# Designing a minibinder against a Hyphomicrobiales histidine kinase

The target is a histidine kinase from Hyphomicrobiales.

Target sequence: MIEPDRVEHAPPTSAPDVSKSGELISVPERDLLCALSYVHLACGQSAQSLALLRIAAREHSQDVDLLRILAYTLISEGLGDEALDVLDRLDVLDAQPSSRVPLTLLRSHALRQAGRMTEAREVFQRYVSLRGSAALVNQQ

Starting binder: MKKLKDFSPEEREALRAIAQEKIEGTAASGNPEKAEKYRERFERAMESDEPWRVFDEFLAELFEEEEAA

Structure prediction before any mutation:
Amino acid sequence: MIEPDRVEHAPPTSAPDVSKSGELISVPERDLLCALSYVHLACGQSAQSLALLRIAAREHSQDVDLLRILAYTLISEGLGDEALDVLDRLDVLDAQPSSRVPLTLLRSHALRQAGRMTEAREVFQRYVSLRGSAALVNQQ
Amino acid sequence: MKKLKDFSPEEREALRAIAQEKIEGTAASGNPEKAEKYRERFERAMESDEPWRVFDEFLAELFEEEEAA
């Protein structure tokens, strides 16, 4: 029987995938930006860390790990008002019990940087209470 | 977040180069004690299962000093 053999076309099964703009940051690229920002922050270079985090946060604004680092870095740069916005999002998104103590401390510092001193003191007293309760549990 | 210990050897070497440059520069500018603190913080973060917690401990200490002033 005759065998057709000269068809080079593949039928277009191209996905109806509507491509995004070329500005999206992939998960591996976000991970590397977070790692770089973490290293900069560890070495006292919070301005460099913040620059990288702002790039990463554009497409990954619901990422709890990213938001935690971003809040730290904003406070390190003295940007308390911005940090409070991030901390409000973390109050909704971050369900880890181990995050509660450090996030409360960060909020007290952000409130101070924003000039909200009465609230800052109240939140700091809450941090002290939470820290003491966590220490008592660990002693058991 | 991807743990720093889980990055490729090439990526980890790049992270070490960035940290080492800052650590050496800090020591050369007359702050060897601060350079050693940066080194300890960096090395702990590179191997930690909870790198967020390592930063948290160091930054909380610094913030408490600013609050007390």

All structures and binding changes here are computed rather than measured, and reflect how a model judges each mutant's predicted interface.

## The surface around target Val39 and Cys43

Q: What does Leu15Lys/Arg41Met/Ala60Gln/Glu67Lys do to the starting binder?

A: It is predicted to bind far worse, and the start remains the working design. The mutant cannot be placed reliably, so its contacts are unknown. Binder Leu15 originally rests against target Ala35, Leu36 and Val39, a nonpolar patch that probably suits a charged lysine poorly.

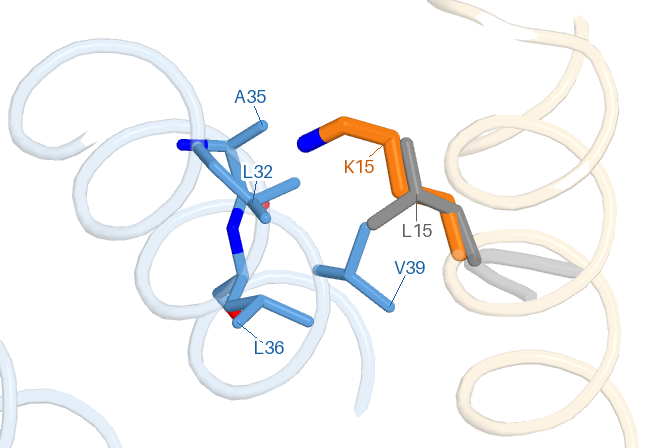
Leu15Lys laid onto the earlier pose, with the old side chain gray, the new one orange and target Leu32, Ala35, Leu36 and Val39 blue. Here and below, any dashes link polar atoms that lie close in one sampled model; the text goes by what most predictions agree on, which may be fewer bonds.

Q: How does Phe7Asn/Lys22Asn/Tyr38Trp/Asp56Trp fare?

A: It comes out far behind in the prediction and is dropped. In the working design, binder Phe7 covers target Asp31, Leu32 and Ala35, while binder Lys22 and Tyr38 meet target Cys43. With no dependable pose for the mutant, the contacts cannot explain the loss.

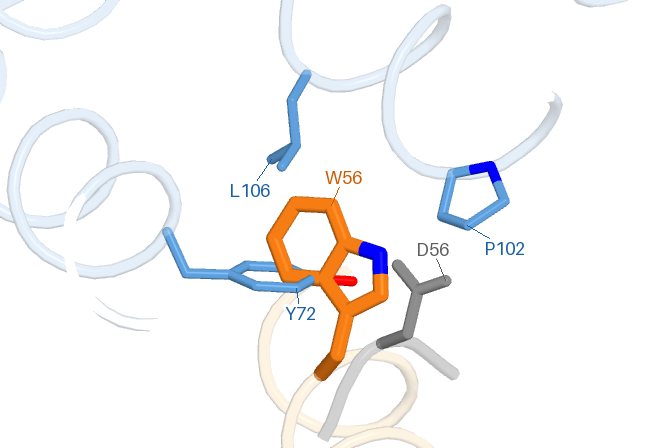
Asp56Trp laid onto the earlier pose, with target Tyr72, Pro102 and Leu106.

## Binder helix 3 and target Tyr72

Q: What follows from Lys22Arg/Pro51Leu/Phe58Trp/Leu59Ile?

A: Predicted affinity increases, and this becomes the working design. Where binder Phe58 has no consistent contact, the larger Trp58 reaches target Tyr38, Leu41, Ala42 and Tyr72. Binder Ile59 keeps target Tyr72 and adds Leu105 and Leu106. Binder Arg22 gains a hydrogen bond to the target Cys43 backbone, while position 51 loses its backbone bond to target Tyr38. Broader nonpolar burial plausibly helps, though no substitution is tested alone.

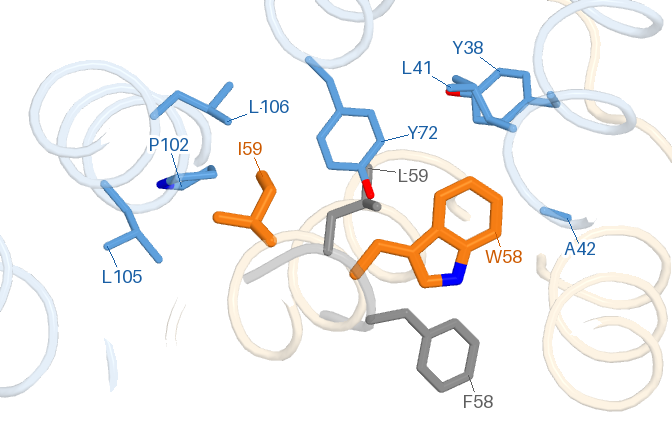
Leu59Ile and Phe58Trp with target Tyr38, Leu41, Ala42, Tyr72, Leu105 and Leu106.

Q: How does Tyr38Ser/Ile59Trp compare?

A: The pair is expected to reduce affinity sharply and is not kept. Binder Trp59 adds target Ile75 and His109, and binder Ser38 trades contact with target Gly44 for a hydrogen bond to the Ala42 backbone. However, binder Arg22 loses its hydrogen bond and Trp58 leaves target Tyr38. The bulky ring may disturb the surrounding fit.

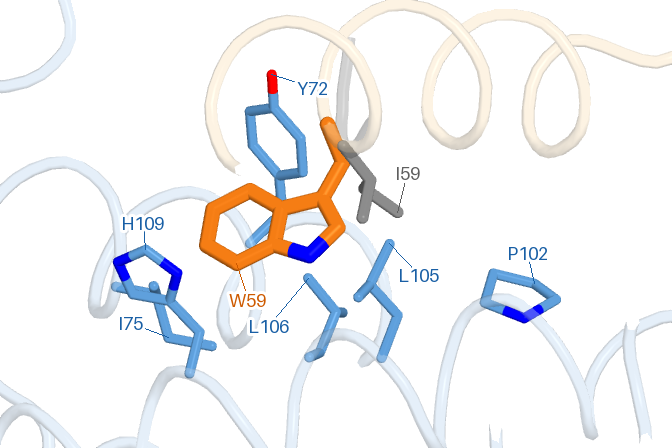
Ile59Trp with target Tyr72, Ile75, Leu105, Leu106 and His109.

## The binder's N-terminal loop and helix 1

Q: What is the effect of Leu4Ile/Leu15Ser/Arg22Val/Glu66Lys?

A: Predicted affinity falls steeply, so the working design stands. Binder Ser15 keeps target Val39 but gives up Ala35 and Leu36, and binder Val22 lacks arginine's hydrogen bond. Binder Lys66 loses glutamate's hydrogen bond to target His109 and salt bridge to Arg112. Lost nonpolar cover and lost charge pairing may both contribute.

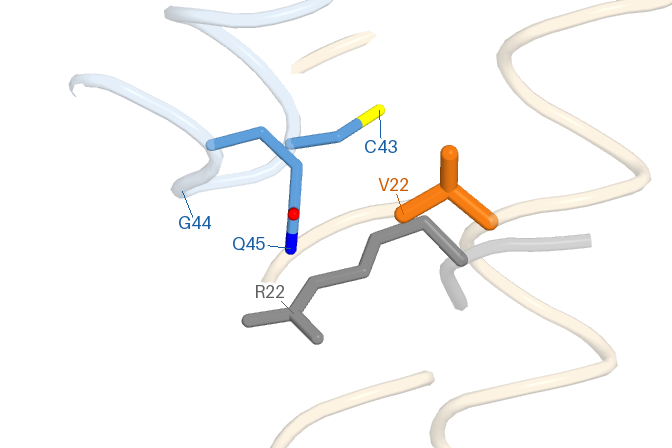
Arg22Val with target Cys43, Gly44 and Gln45.

Q: Where does Leu4Tyr/Leu15Val/Trp52Tyr/Phe63Thr land?

A: It lands far behind in the prediction and is set aside. No trustworthy pose emerges, leaving the cause open. The substitutions shrink binder Leu15, Trp52 and Phe63, which in the working design meet the target around Leu36, Pro102 and Leu105, respectively.

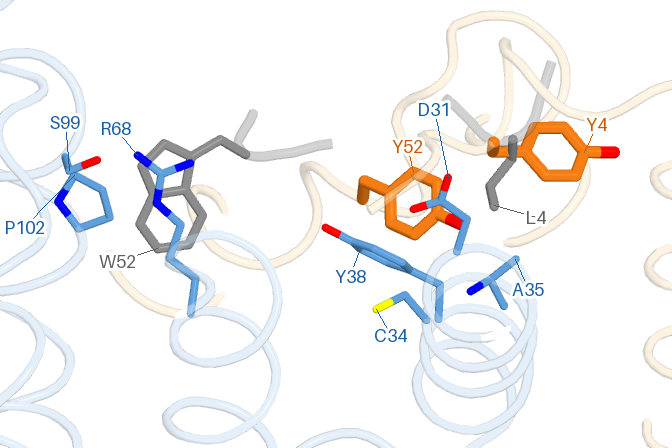
Trp52Tyr and Leu4Tyr laid onto the earlier pose, with target Ala35, Tyr38, Arg68, Ser99 and Pro102.

## Around target Val39, Pro102 and Leu105

Q: What happens with Ala45Ile/Asp56Gln?

A: This mutant is predicted to bind far better and becomes the working design. Binder Ala45 has no stable contact, whereas Ile45 reaches target Tyr38 and Val39. Binder Gln56 settles against target Pro102, which aspartate only grazes. Filling a nonpolar gap and removing a charge beside proline are both plausible benefits, but their shares cannot be separated.

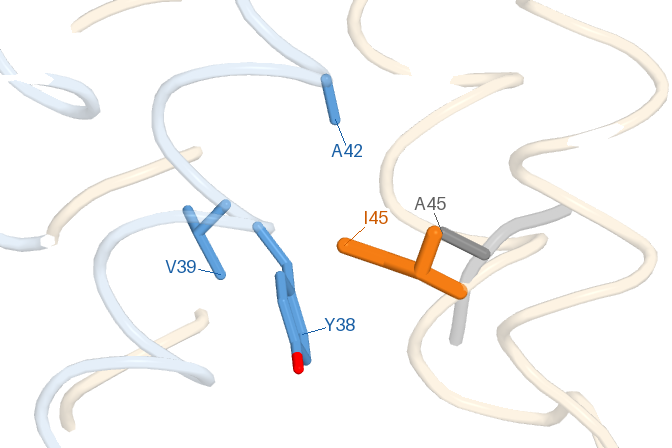
Ala45Ile with target Tyr38, Val39 and Ala42.

Q: What does Phe7Leu/Phe63Leu change?

A: Predicted affinity is about the same, and the working design stays. Binder Leu7 leaves target Asp31 and Leu32 and only brushes Ala35, while binder Leu63 keeps target Leu105 but loses Phe124. New contacts may compensate, including a salt bridge from binder Lys2 to target Asp65.

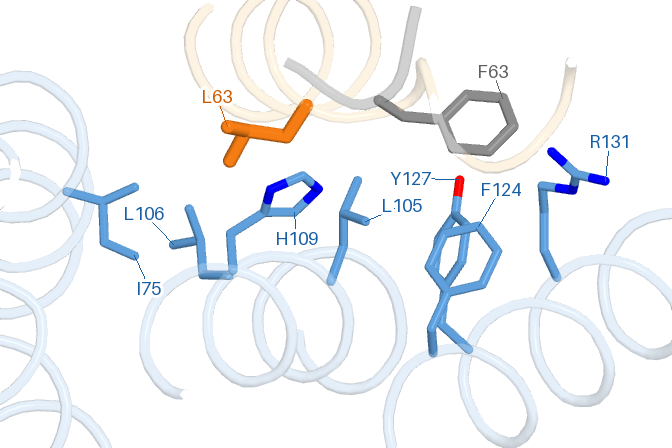
Phe63Leu with target Leu105, Leu106, His109 and Phe124.

Q: How does Phe42Tyr/Gln56His perform?

A: It is predicted to bind worse and is discarded. Binder position 42 still touches target Val39, and binder position 56 still touches target Pro102. Binder Met1 shifts from target Ile69 to Cys34, but the contacts offer no clear explanation.

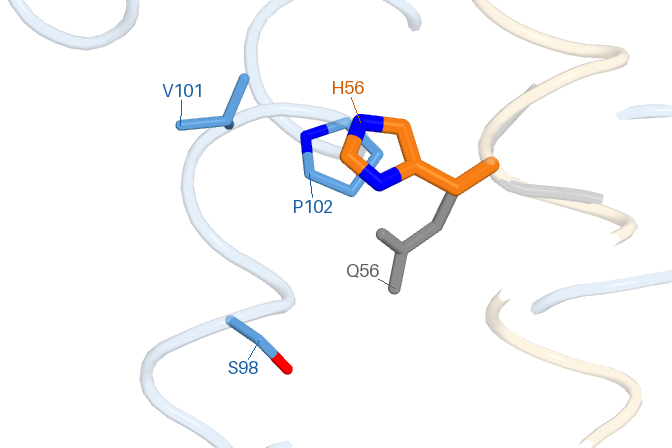
Gln56His with target Ser98, Val101 and Pro102.

## Target Tyr38 and the edges of the interface

Q: What comes of Leu15Gly/Phe55Arg?

A: Predicted affinity decreases greatly, and neither substitution is kept. Without a side chain, binder Gly15 scarcely reaches target Leu36 and Val39. Binder Arg55 hydrogen-bonds to target Tyr38 but abandons Leu41, Ile69 and Tyr72. The new bond seems a poor exchange for hydrophobic packing at both sites.

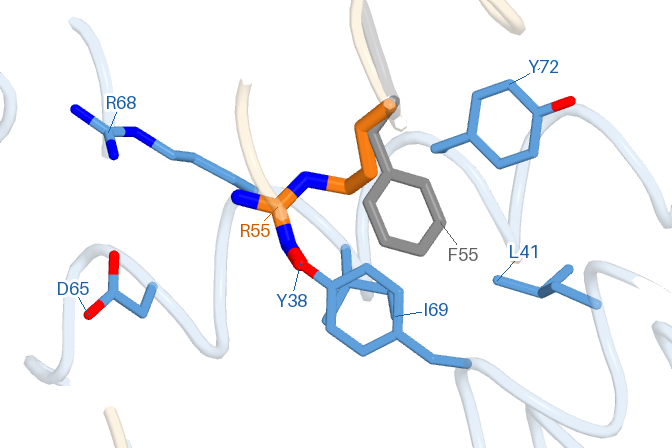
Phe55Arg with target Tyr38, Leu41, Arg68, Ile69 and Tyr72.

Q: How does the binder respond to Leu4Gly/Glu66Arg?

A: The mutant comes out behind in the prediction and is dropped. Binder Gly4 makes a backbone hydrogen bond to target Tyr38 but loses leucine's packing there and on Ala35. Binder Arg66 loses target His109 and puts a positive charge near target Arg112, probably turning attraction into repulsion.

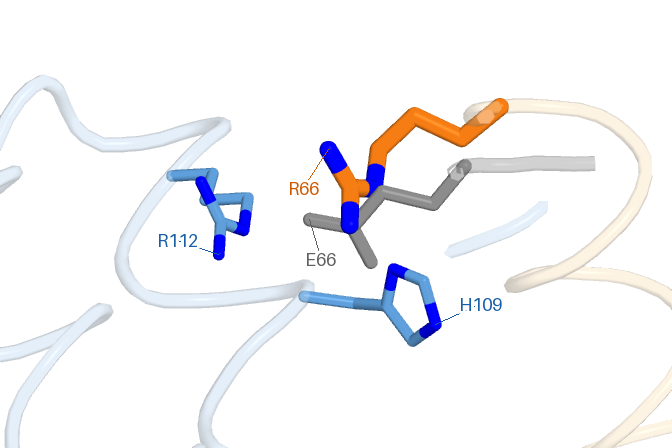
Glu66Arg with target His109 and Arg112.

Q: What about Phe7His/Arg22Pro?

A: The prediction is roughly level, so the working design is retained. Binder His7 meets target Asp31, Leu32 and Ala35, as phenylalanine does. Binder Pro22 stays against target Cys43 and Gln45 without arginine's hydrogen bond. That bond may be dispensable, or offset by new contacts such as binder Ile23 with target Cys43.

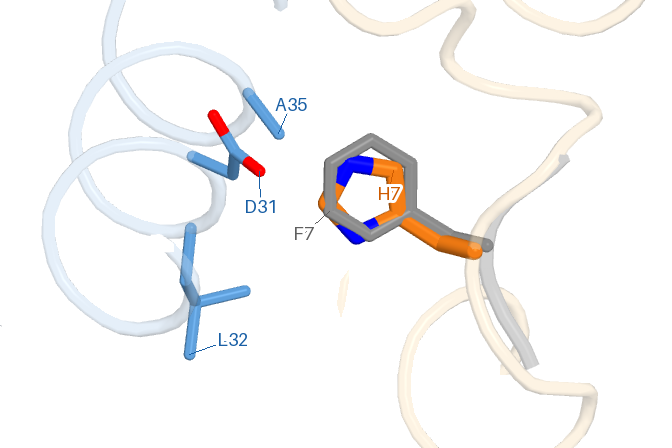
Phe7His with target Asp31, Leu32 and Ala35.

Q: What does Phe7Trp/Ile45Leu do?

A: It is expected to reduce affinity and is not adopted. Both new side chains keep their predecessors' partners, so local contacts do not explain the decline. Binder Met1 does lose target Asp65 and Ile69, suggesting that the altered shapes may displace the N-terminal loop.

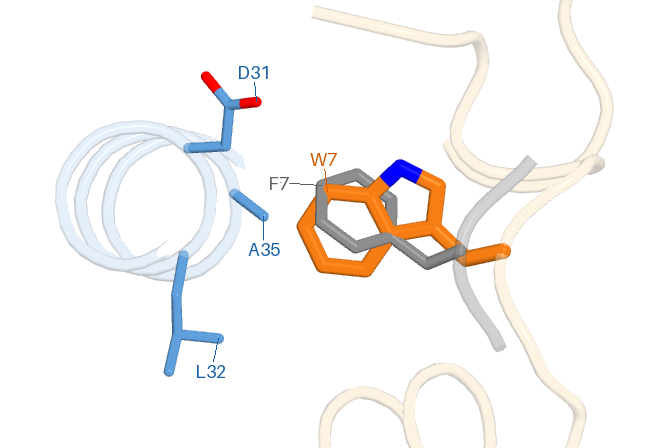
Phe7Trp with target Asp31, Leu32 and Ala35.

## Around target Arg68 and Ile69

Q: How does Arg41Ala/Phe55Ser turn out?

A: Predicted affinity decreases, leaving the working design in place. Binder Ala41 still meets target Ala42. Binder Ser55 hydrogen-bonds to target Tyr38 but loses Leu41, Ile69 and Tyr72, and binder Ile45 slips off target Val39. Like arginine, serine appears ill suited to this largely nonpolar site.

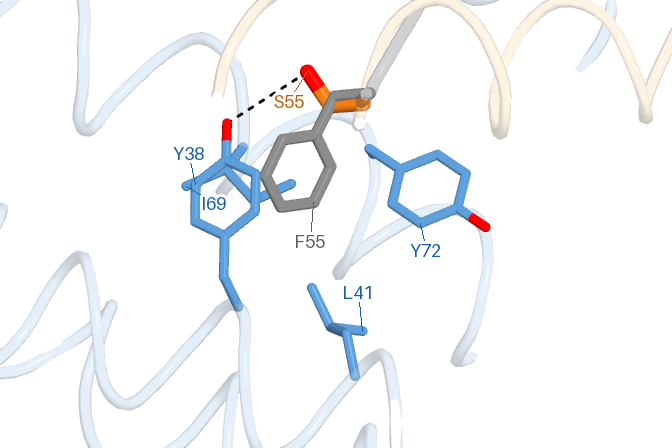
Phe55Ser with target Tyr38, Leu41, Ile69 and Tyr72.

Q: What results from Ile23Leu/Trp52Asp?

A: The mutant is predicted to bind worse and is set aside. Binder Leu23 makes fuller contact with target Cys43. Binder Asp52, however, loses tryptophan's packing against target Arg68, Pro102 and Leu103 and its hydrogen bond to Ser99. It also lies near target Asp65, where the negative charges probably repel.

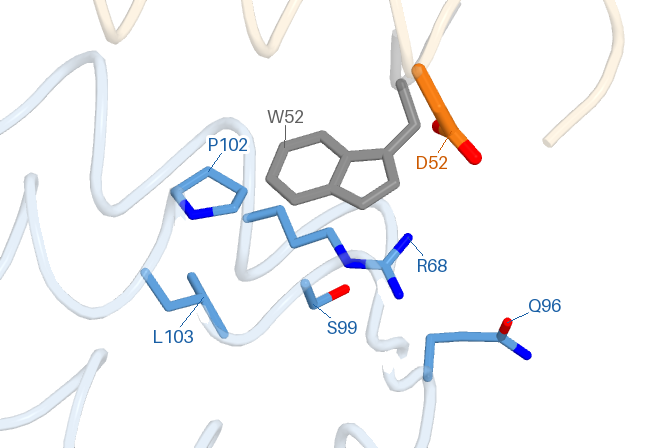
Trp52Asp with target Arg68, Ser99, Pro102 and Leu103.

Q: Where does Leu15Phe/Phe55Met stand?

A: It comes out ahead in the prediction and becomes the working design. Binder Phe15 keeps target Ala35, Leu36 and Val39 and adds Leu32. Binder Met55 releases target Leu41 but, unlike arginine or serine, retains Ile69 and Tyr72 alongside Tyr38. Binder Ile18 now meets target Val39, and binder Leu51 gains a backbone hydrogen bond to target Tyr38. A broader ring and a flexible nonpolar chain may together seat the helices better.

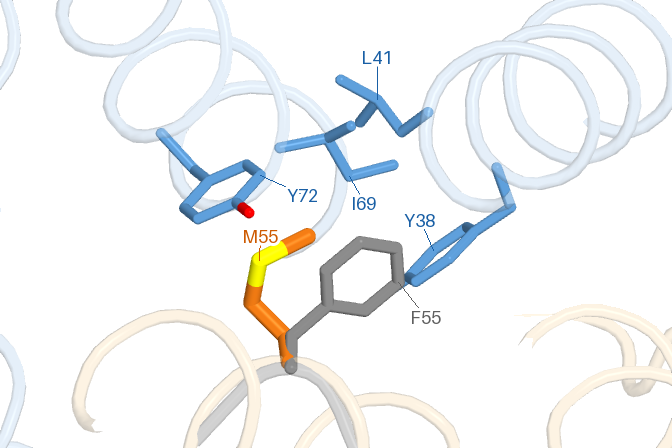
Phe55Met with target Tyr38, Leu41, Ile69 and Tyr72.

## Contacts at target Val39, Cys43 and Arg112

Q: How does Ile18Val/Leu51Val fare?

A: These substitutions are expected to reduce affinity and are not carried forward. Binder Val18 still touches target Val39. Binder Val51 stays against target Tyr38 but loses the backbone hydrogen bond, and binder Met1 leaves target Ile69. The shorter side chains may fit less snugly.

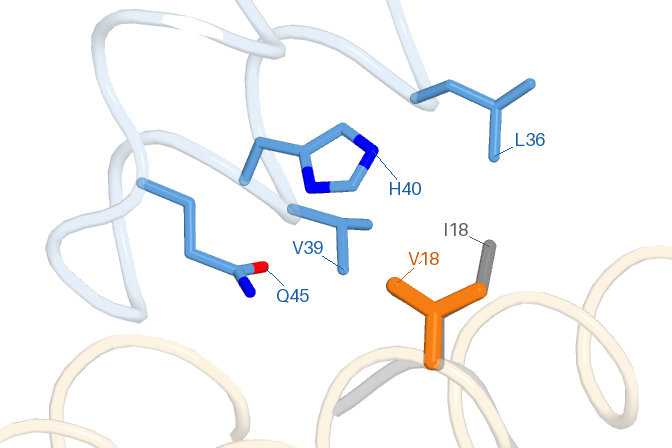
Ile18Val with target Leu36, Val39, His40 and Gln45.

Q: What is the effect of Tyr38Leu/Glu66Asp?

A: Predicted binding is essentially unchanged, and the working design stays. Binder Leu38 keeps target Cys43 but loses Gly44. Binder Asp66 preserves the hydrogen bond to target His109 and the salt bridge to Arg112, suggesting that charge matters more here than length.

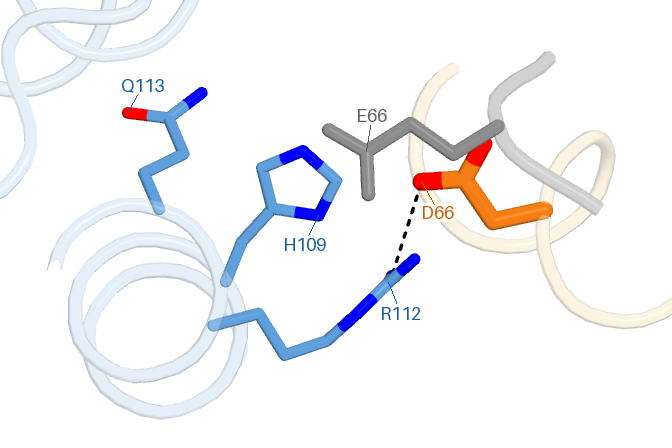
Glu66Asp with target His109, Arg112 and Gln113.

## The whole interface

The best design carries Leu15Phe/Lys22Arg/Ala45Ile/Pro51Leu/Phe55Met/Asp56Gln/Phe58Trp/Leu59Ile and is predicted to bind far better than the start.

Final binder: MKKLKDFSPEEREAFRAIAQERIEGTAASGNPEKAEKYRERFERIMESDELWRVMQEWIAELFEEEEAA

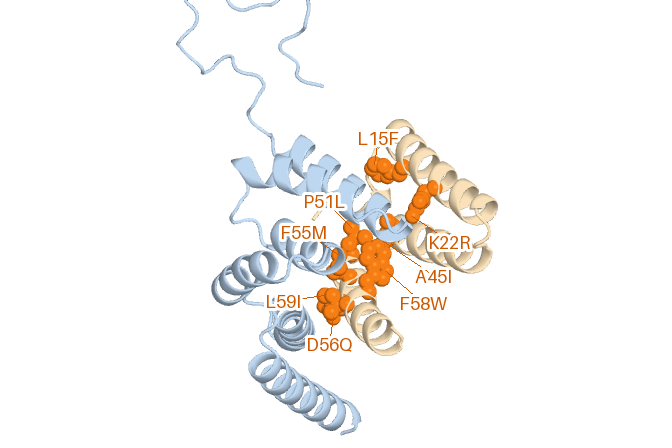
The final complex, with the target pale blue, the binder pale orange and side chains that differ from the start as orange spheres.

Because every mutant combines substitutions, preferences at single positions are inferences. The predictions favor broad nonpolar cover of the target helix from Leu32 to Ala42, supplied by binder Phe15, Ile45 and Trp58 with support from Ile18 and Leu51. Around target Tyr72 they favor hydrophobic side chains such as binder Met55 and Ile59. Target Pro102 is best matched by binder Trp52 and neutral Gln56, and target His109 and Arg112 by an acidic residue at binder position 66.

Binder positions 7, 22, 38 and 63 tolerate some variation. The predictions disfavor small or charged residues at binder position 15, polar ones at 55, negative charge at 52, tryptophan at 59 and positive charge at 66. Above all, they favor keeping well-fitted nonpolar packing over trading it for a new hydrogen bond.